The target was a phosphotriesterase from Pseudomonas. Its binding site consisted mostly of loops and strands, with hydrophobic side chains lying among charged ones.

Target sequence: MKELKTWKWEDKERTMLRKISVGDIFCLTKDNSNYHFGKILSKMIVGHAVEILNITKDSPSITQQELEQSALAGRPLLLDSYALFDKKIDKGGDWRIIGHQEISSPESYRNYYFLYGTHNNWKKVNILNEEVEISNTEALTLPLLKALSNHRFWETINEELKLNW

Starting 90-residue minibinder: GLEAIKKKLEEEKAKAKTPEEAAIRGLNAARRFADDSYEAAKKDGQLYPRLGEIFLDFLRRLPITQAFIDKVFSIFPANIASLQRQIANS

A model of the two together, with the target as the first chain:
Amino acid sequence: MKELKTWKWEDKERTMLRKISVGDIFCLTKDNSNYHFGKILSKMIVGHAVEILNITKDSPSITQQELEQSALAGRPLLLDSYALFDKKIDKGGDWRIIGHQEISSPESYRNYYFLYGTHNNWKKVNILNEEVEISNTEALTLPLLKALSNHRFWETINEELKLNW
Amino acid sequence: GLEAIKKKLEEEKAKAKTPEEAAIRGLNAARRFADDSYEAAKKDGQLYPRLGEIFLDFLRRLPITQAFIDKVFSIFPANIASLQRQIANS
Repeated sequence: MKELKTWKWEDKERTMLRKISVGDIFCLTKDNSNYHFGKILSKMIVGHAVEILNITKDSPSITQQELEQSALAGRPLLLDSYALFDKKIDKGGDWRIIGHQEISSPESYRNYYFLYGTHNNWKKVNILNEEVEISNTEALTLPLLKALSNHRFWETINEELKLNW
Repeated sequence: GLEAIKKKLEEEKAKAKTPEEAAIRGLNAARRFADDSYEAAKKDGQLYPRLGEIFLDFLRRLPITQAFIDKVFSIFPANIASLQRQIANS
């Protein structure tokens, strides 16, 4: 089992893109009262793929037990991580890297795909960056390869995933 | 407006270490511009098509392969189509 390393929220105000690593644990808030958590799964051609944990806390810290017992909240998402964590571009939220835990089984995420392309010319790419051509019919079932801003993240959480955060 | 995204694309190109990185930085800049311009795009149905033209012209001026241009540009319409669907539903 991989050890969780943590950092204090107040020490992590900004994280530049080249300092974001697979296995990083992040925390976000819109109200400084409710804190939500996720894990960086991979770097993709646009942004980073993440899992969002089904846990909300009143403080910006997470224990190894909480991390390991939290279920994935919906499917993995694709974040515009440069804009969110560096805060020079997207100032609408407060997203910080507050921990790190190596991913034990990255192949377990192989079945999570994002769609790009055009009609009759669709491709899907998983978070391991494996690509395959697909039909129009399969394309209708996949989320777009779209890196989410803070605003679009909250739309996704509340409107698509129905988490009511 | 649209002159702002042309300037931003050149700024992102200047930060890139390779032409391929410039293309990806440009893609992300164009997507962010589209998100930030959502209310304007509701009022101007040509805003997103013109953004696409500007971005494609930007890609064509980089020393990258046509195959890479095609890949990067094929990602761009999926982002815009999502925003256009939101506009149609609002």

The binder met this site through helices 2 and 4. Each binder mutant was made from, and compared with, the best design so far, called the baseline. All structures and outcomes were computed predictions, and none was tested experimentally.

The first mutant changed aspartate 35 to tyrosine in helix 2 and lysine 71 to phenylalanine in helix 4. Asp35 had formed a salt bridge with target Arg152, and Lys71 with target Glu131 while resting against Tyr116. Predicted binding was greatly diminished. The binder could not be placed reliably, plausibly because neutral rings could not replace the charge pairs.

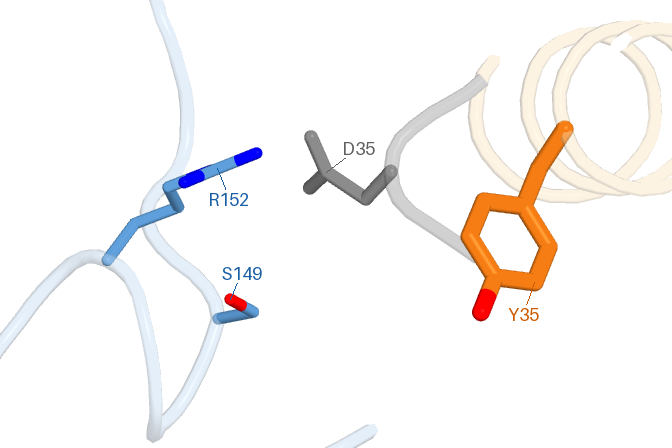
Aspartate 35 to tyrosine, overlaid on the baseline pose, with the old side chain gray, the new orange, and target Ser149 and Arg152 blue. Throughout, dashed lines are the polar contacts of just the one model drawn; the text goes by what most predictions agree on, which may be fewer bonds.

Arginine 32 to phenylalanine in helix 2 accompanied isoleucine 75 to tyrosine in helix 4. Arg32 had paired with target Asp80 and touched Ile89, while Ile75 lay against target Ile45, Tyr116 and Leu145. Computed affinity decreased sharply relative to the baseline. No dependable complex emerged, perhaps reflecting lost charge or crowding of that hydrophobic patch.

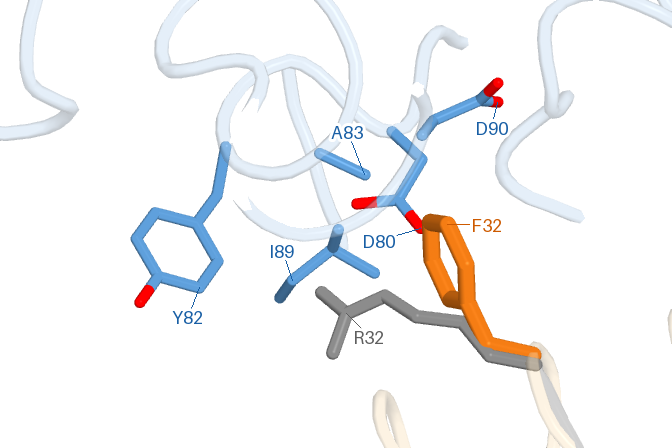
Arginine 32 to phenylalanine, overlaid near target Asp80 and Ile89.

Arginine 32 to methionine, which replaced the partner of target Asp80, was combined with alanine 78 to serine, where helix 4 grazed target Leu144. Binding was predicted to suffer badly. The binder's position was uncertain, possibly because methionine offered length without charge.

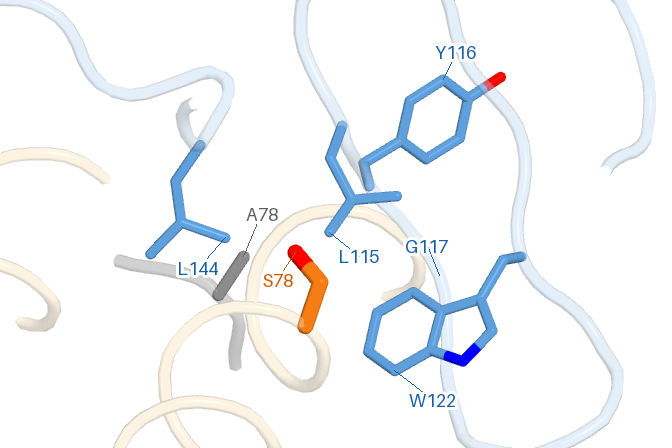
Alanine 78 to serine, near target Tyr116, Trp122 and Leu144.

Another mutant changed arginine 32 to tyrosine and isoleucine 75 to threonine, altering the contacts with target Asp80 and the hydrophobic patch, respectively. Modelled binding was greatly diminished, with no settled arrangement. Tyrosine could not form the salt bridge, and threonine may have been too polar for the patch.

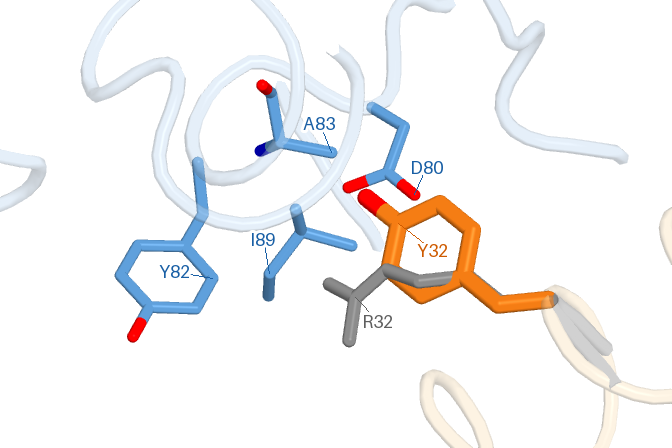
Arginine 32 to tyrosine, overlaid near target Asp80 and Ile89.

Serine 74 to asparagine and isoleucine 75 to alanine altered neighbours in helix 4. Ser74 had touched target Tyr116 and shared a backbone hydrogen bond with Gly117, while binder Ile75 covered the patch. Predicted affinity fell far below the baseline. Contacts could not be assigned, but alanine was probably too small to maintain the packing.

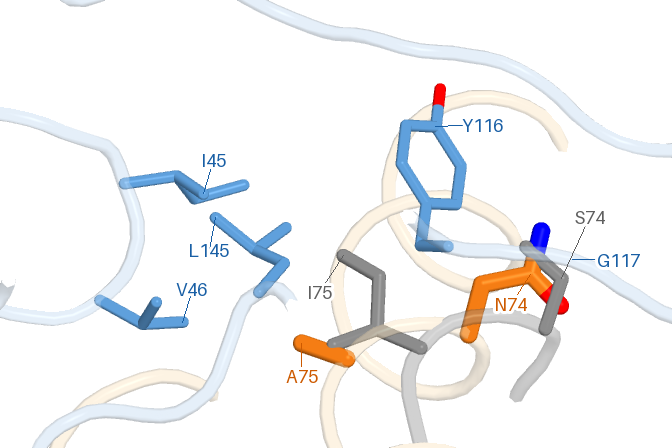
Serine 74 to asparagine and isoleucine 75 to alanine, near target Ile45, Tyr116 and Gly117.

Lysine 43 to alanine in helix 2 and glutamine 66 to glutamate in helix 4 replaced residues with no persistent target contact. Computed binding suffered severely, and the binder lacked a reliable position. The contacts did not explain this result.

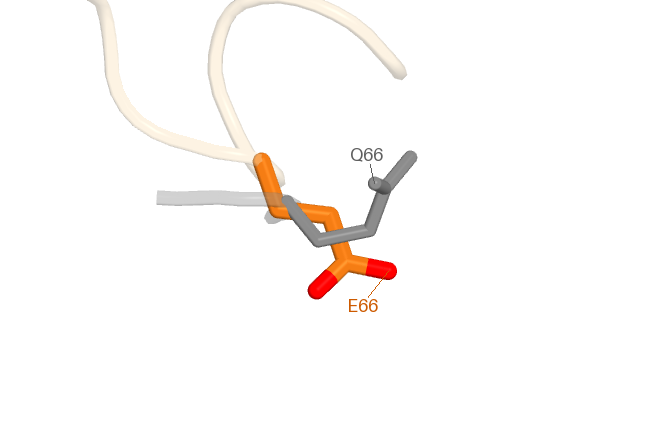
Glutamine 66 to glutamate, overlaid on the baseline pose, with no target residue nearby.

Lysine 17 to tyrosine, at a loop position without steady contact, accompanied arginine 32 to lysine, opposite target Asp80 and Ile89. Predicted binding was strongly diminished, and the complex was poorly defined. Lysine kept the charge, so arginine's shape may have mattered, although the loop mutation could also have been responsible.

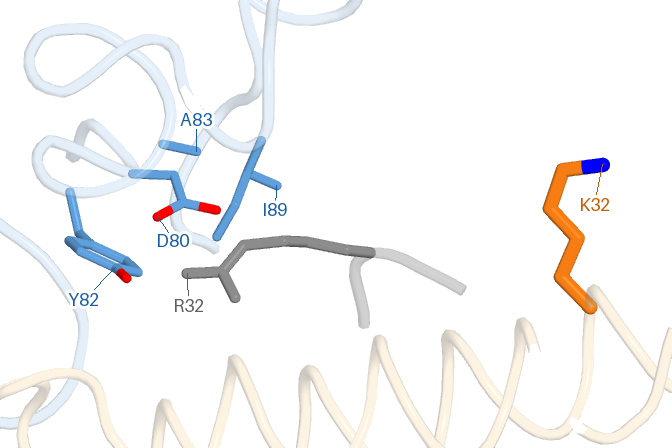
Arginine 32 to lysine, overlaid near target Asp80 and Ile89.

The next mutant changed arginine 31 to proline and lysine 71 to glutamine. From helix 2, Arg31 had paired with target Asp80 and hydrogen-bonded to the Ala147 backbone; binder Lys71 had paired with target Glu131. Modelled affinity decreased steeply relative to the baseline. Placement was uncertain, perhaps because proline disturbed the helix or glutamine lacked the charge for Glu131.

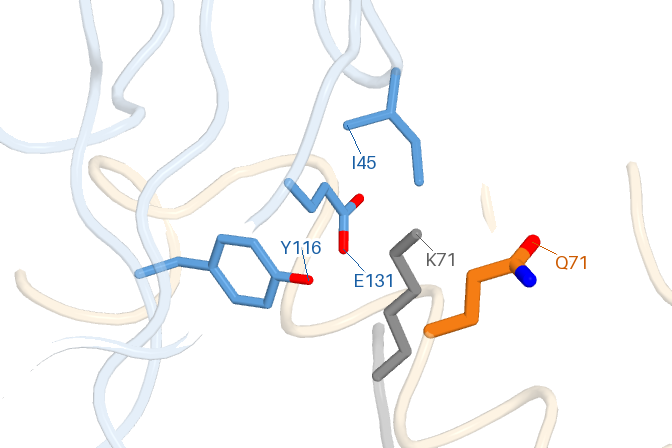
Lysine 71 to glutamine, overlaid near target Tyr116 and Glu131.

Isoleucine 24 to methionine, where helix 2 rested on target Ile45, was paired with lysine 71 to leucine, facing target Tyr116 and Glu131. Binding was expected to suffer greatly, and no trustworthy arrangement resulted. Loss of the Glu131 salt bridge was again a possible cause, though not an isolated one.

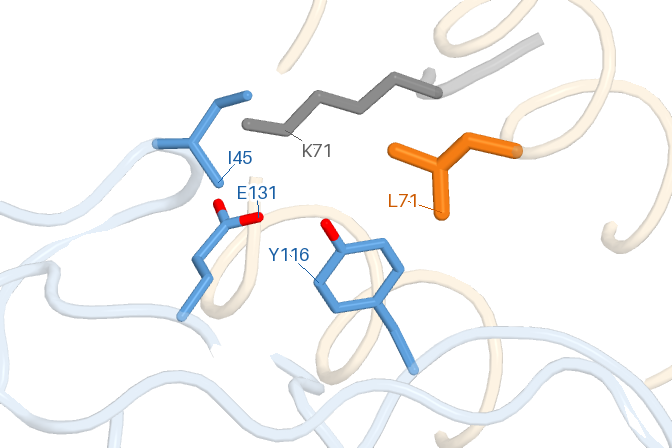
Lysine 71 to leucine, overlaid near target Tyr116 and Glu131.

Arginine 31 to asparagine was combined with serine 74 to phenylalanine. The arginine had engaged target Asp80 and Ala147, and the serine target Tyr116 and Gly117. Predicted binding was greatly enhanced, and this mutant became the baseline. Asn31 touched target Lys146, while Phe74 kept the backbone bond and spread across target Tyr116, Gly117, Asn121 and Lys123. The binder shifted, bringing its Lys15, Glu21 and Ile24 against target Ile89, Tyr82 and Val46, respectively. Binder Arg32 left target Ile89, and binder Ser82 lost its hydrogen bond to target Lys146. Broader packing probably helped, but neither mutation could be credited alone.

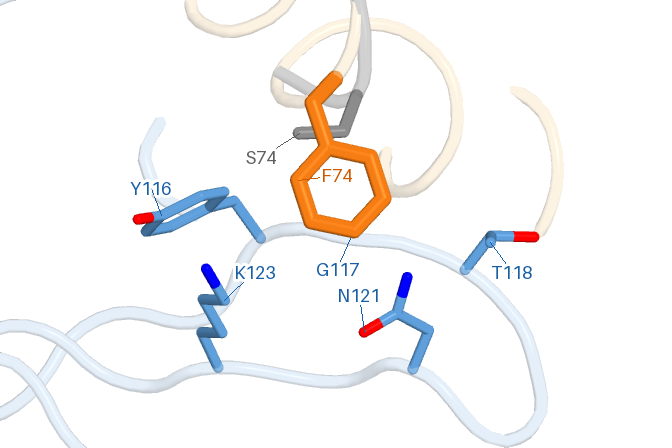
Serine 74 to phenylalanine, near target Tyr116, Gly117, Asn121 and Lys123.

Arginine 25 to valine and asparagine 28 to valine both lay in helix 2. Arg25 had leaned on target Tyr82 and hydrogen-bonded to its backbone, while Asn28 bonded to target Asp80 and the Val46 backbone. Computed affinity dropped far below the baseline. The binder had no dependable position, probably because valine side chains could not supply those hydrogen bonds.

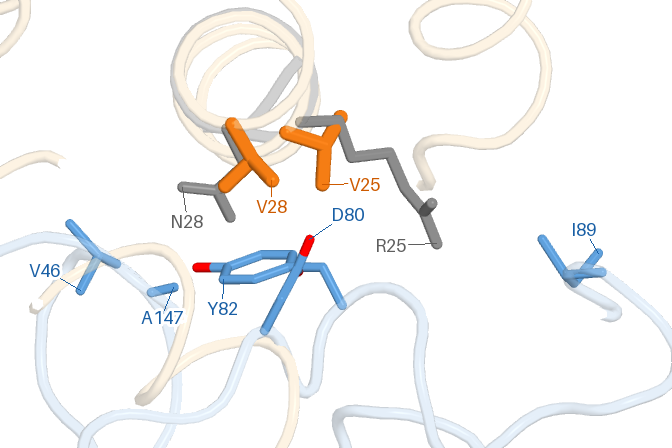
Arginine 25 and asparagine 28 to valine, overlaid near target Val46, Asp80 and Tyr82.

Phenylalanine 74 to histidine accompanied alanine 78 to methionine. Both old residues had touched target Tyr116 and bonded to Gly117 through the backbone, and the ring also reached target Asn121 and Lys123. Binding was predicted to suffer. His74 lost that extra reach, whereas Met78 traded the alanine's contacts for target Leu115, Trp122 and Leu144. Binder Lys15, Asn31 and Asn79 also lost packing, suggesting that the new contacts came at the expense of the wider fit.

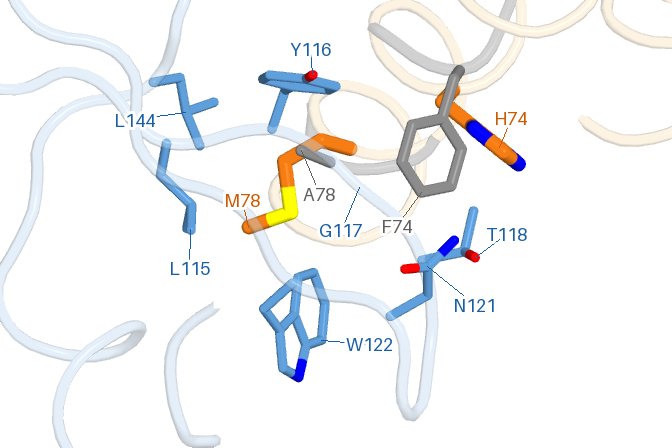
Phenylalanine 74 to histidine and alanine 78 to methionine, near target Tyr116, Trp122 and Leu144.

Phenylalanine 74 to glutamine replaced the same ring, alongside proline 77 to glutamine, where helix 4 skimmed target Gly117 and Thr118. Modelled binding was enhanced, and both mutations joined the baseline. Gln74 retained only the packing against target Tyr116 and the Gly117 backbone bond. Gln77 settled against target Thr118, and binder Phe68 reached target Ile45, although binder Asn31 left target Lys146 and binder Ala78 lost its backbone bond. Removing proline may have eased the helix into place, but its effect was not isolated.

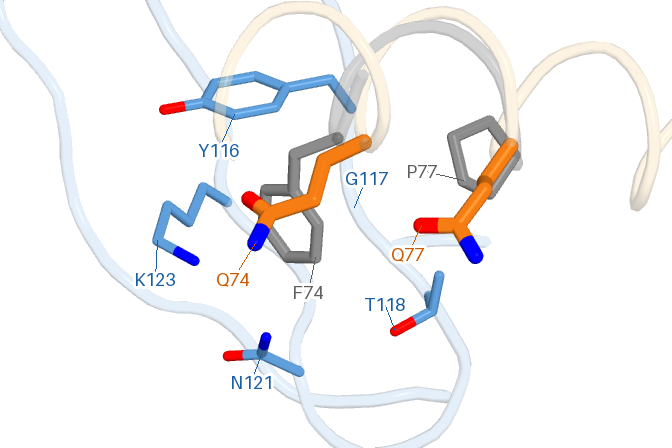
Phenylalanine 74 and proline 77 to glutamine, near target Tyr116, Gly117 and Thr118.

Isoleucine 24 to histidine was paired with arginine 25 to glycine. Ile24 had nestled among target Ile45, Val46 and Tyr82, and Arg25 had held target Tyr82. Predicted affinity decreased greatly relative to the baseline. His24 touched only target Ile45, and Gly25 made no lasting contact. Binder Glu21, Asp36 and Ile75 lost target Tyr82, Arg152 and Val46, respectively. A new salt bridge from binder Arg32 to target Asp90 apparently could not offset these losses.

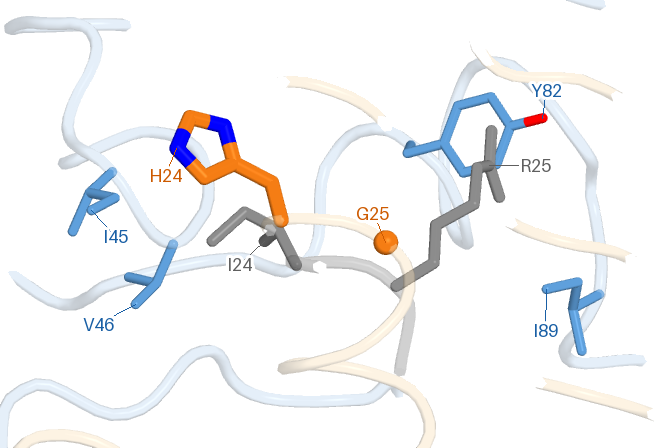
Isoleucine 24 to histidine and arginine 25 to glycine, near target Ile45, Val46 and Tyr82.

Lysine 15 to alanine, where helix 1 touched target Ile89, accompanied isoleucine 75 to valine on the hydrophobic patch. Computed binding was essentially unaffected, and the baseline was retained. Ala15 lost the contact, while Val75 released target Ile45 and Val46 but kept Tyr116 and Leu145. A smaller branched hydrophobic residue seemed sufficient here.

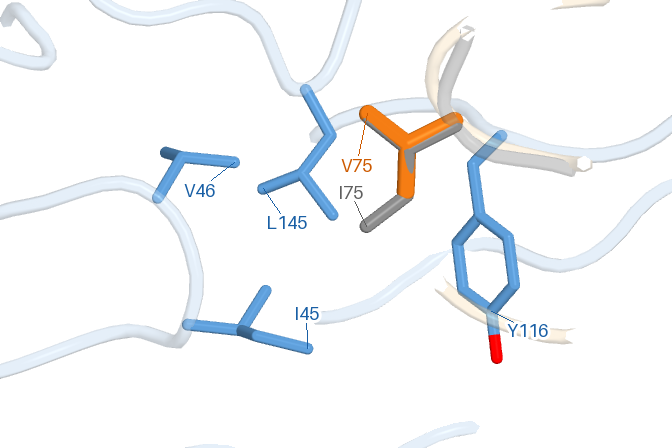
Isoleucine 75 to valine, near target Ile45, Val46, Tyr116 and Leu145.

Arginine 32 to aspartate was combined with glutamine 74 to serine. In this baseline Arg32 merely brushed target Ser149, and Gln74 engaged target Tyr116 and Gly117. Predicted binding was roughly preserved, and neither mutation was kept. Asp32 grazed target Ser149 and Arg152, and Ser74 kept only the backbone bond. Charge reversal was probably tolerated because position 32 no longer paired with target Asp80.

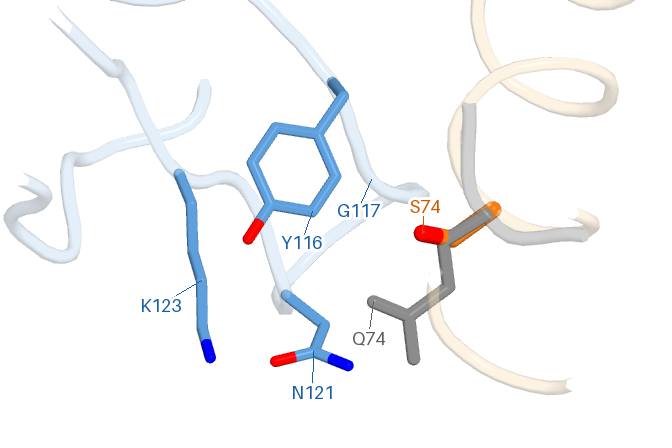
Glutamine 74 to serine, near target Tyr116 and Gly117.

Arginine 32 to histidine, beside target Ser149, accompanied alanine 78 to glutamine, where the alanine rested on target Tyr116. Modelled affinity decreased relative to the baseline. His32 hydrogen-bonded to target Asp80 and touched Ser149, while Gln78 contacted target Tyr116, Trp122 and Leu144. However, binder Gln74 lost its backbone bond, and binder Gln77 and Asn79 left target Thr118 and Leu144. As with methionine, bulk at position 78 may have displaced its neighbours.

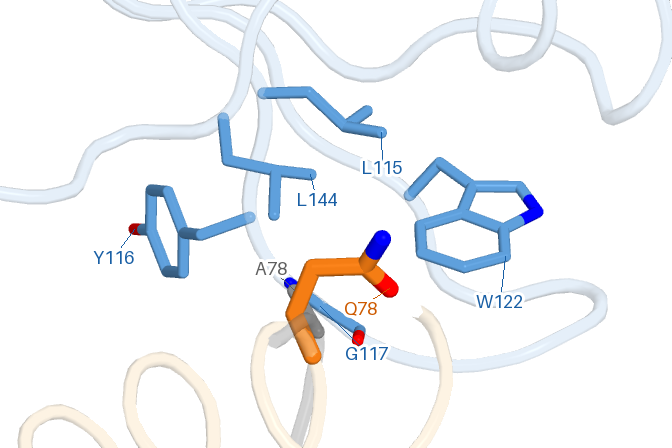
Alanine 78 to glutamine, near target Tyr116, Trp122 and Leu144.

The best design overall carried arginine 31 to asparagine, serine 74 to glutamine and proline 77 to glutamine. It was predicted to bind far better than the start, through a confidently modelled interface.

Final sequence: GLEAIKKKLEEEKAKAKTPEEAAIRGLNAANRFADDSYEAAKKDGQLYPRLGEIFLDFLRRLPITQAFIDKVFQIFQANIASLQRQIANS

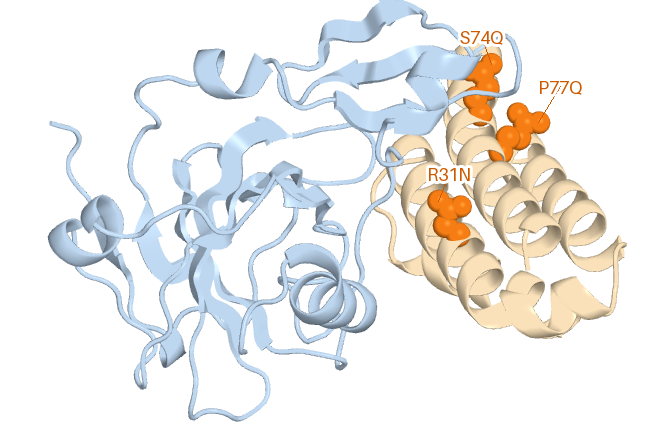
The final complex, with the target pale blue, the binder pale orange and the changed side chains as orange spheres.

Because mutations came in pairs, preferences at single positions remained inferences. On binder helix 2, the predictions favored hydrophobic Ile24 against target Ile45, Val46 and Tyr82, hydrogen-bonding Arg25 and Asn28 facing target Tyr82, Val46 and Asp80, and acidic Asp35 and Asp36 opposite target Arg152. On helix 4, they favored positive Lys71 beside target Glu131, isoleucine or valine at 75 against target Tyr116 and Leu145, and glutamine at 77 against target Thr118. Position 74 accepted several side chains while its backbone bonded to target Gly117, and position 32 appeared permissive once it had left Asp80. The predictions disfavored bulky residues at 78, polar or very small ones at 75, and mutants that removed the charges at 35 and 71 or the hydrogen-bonding side chains at 25 and 28.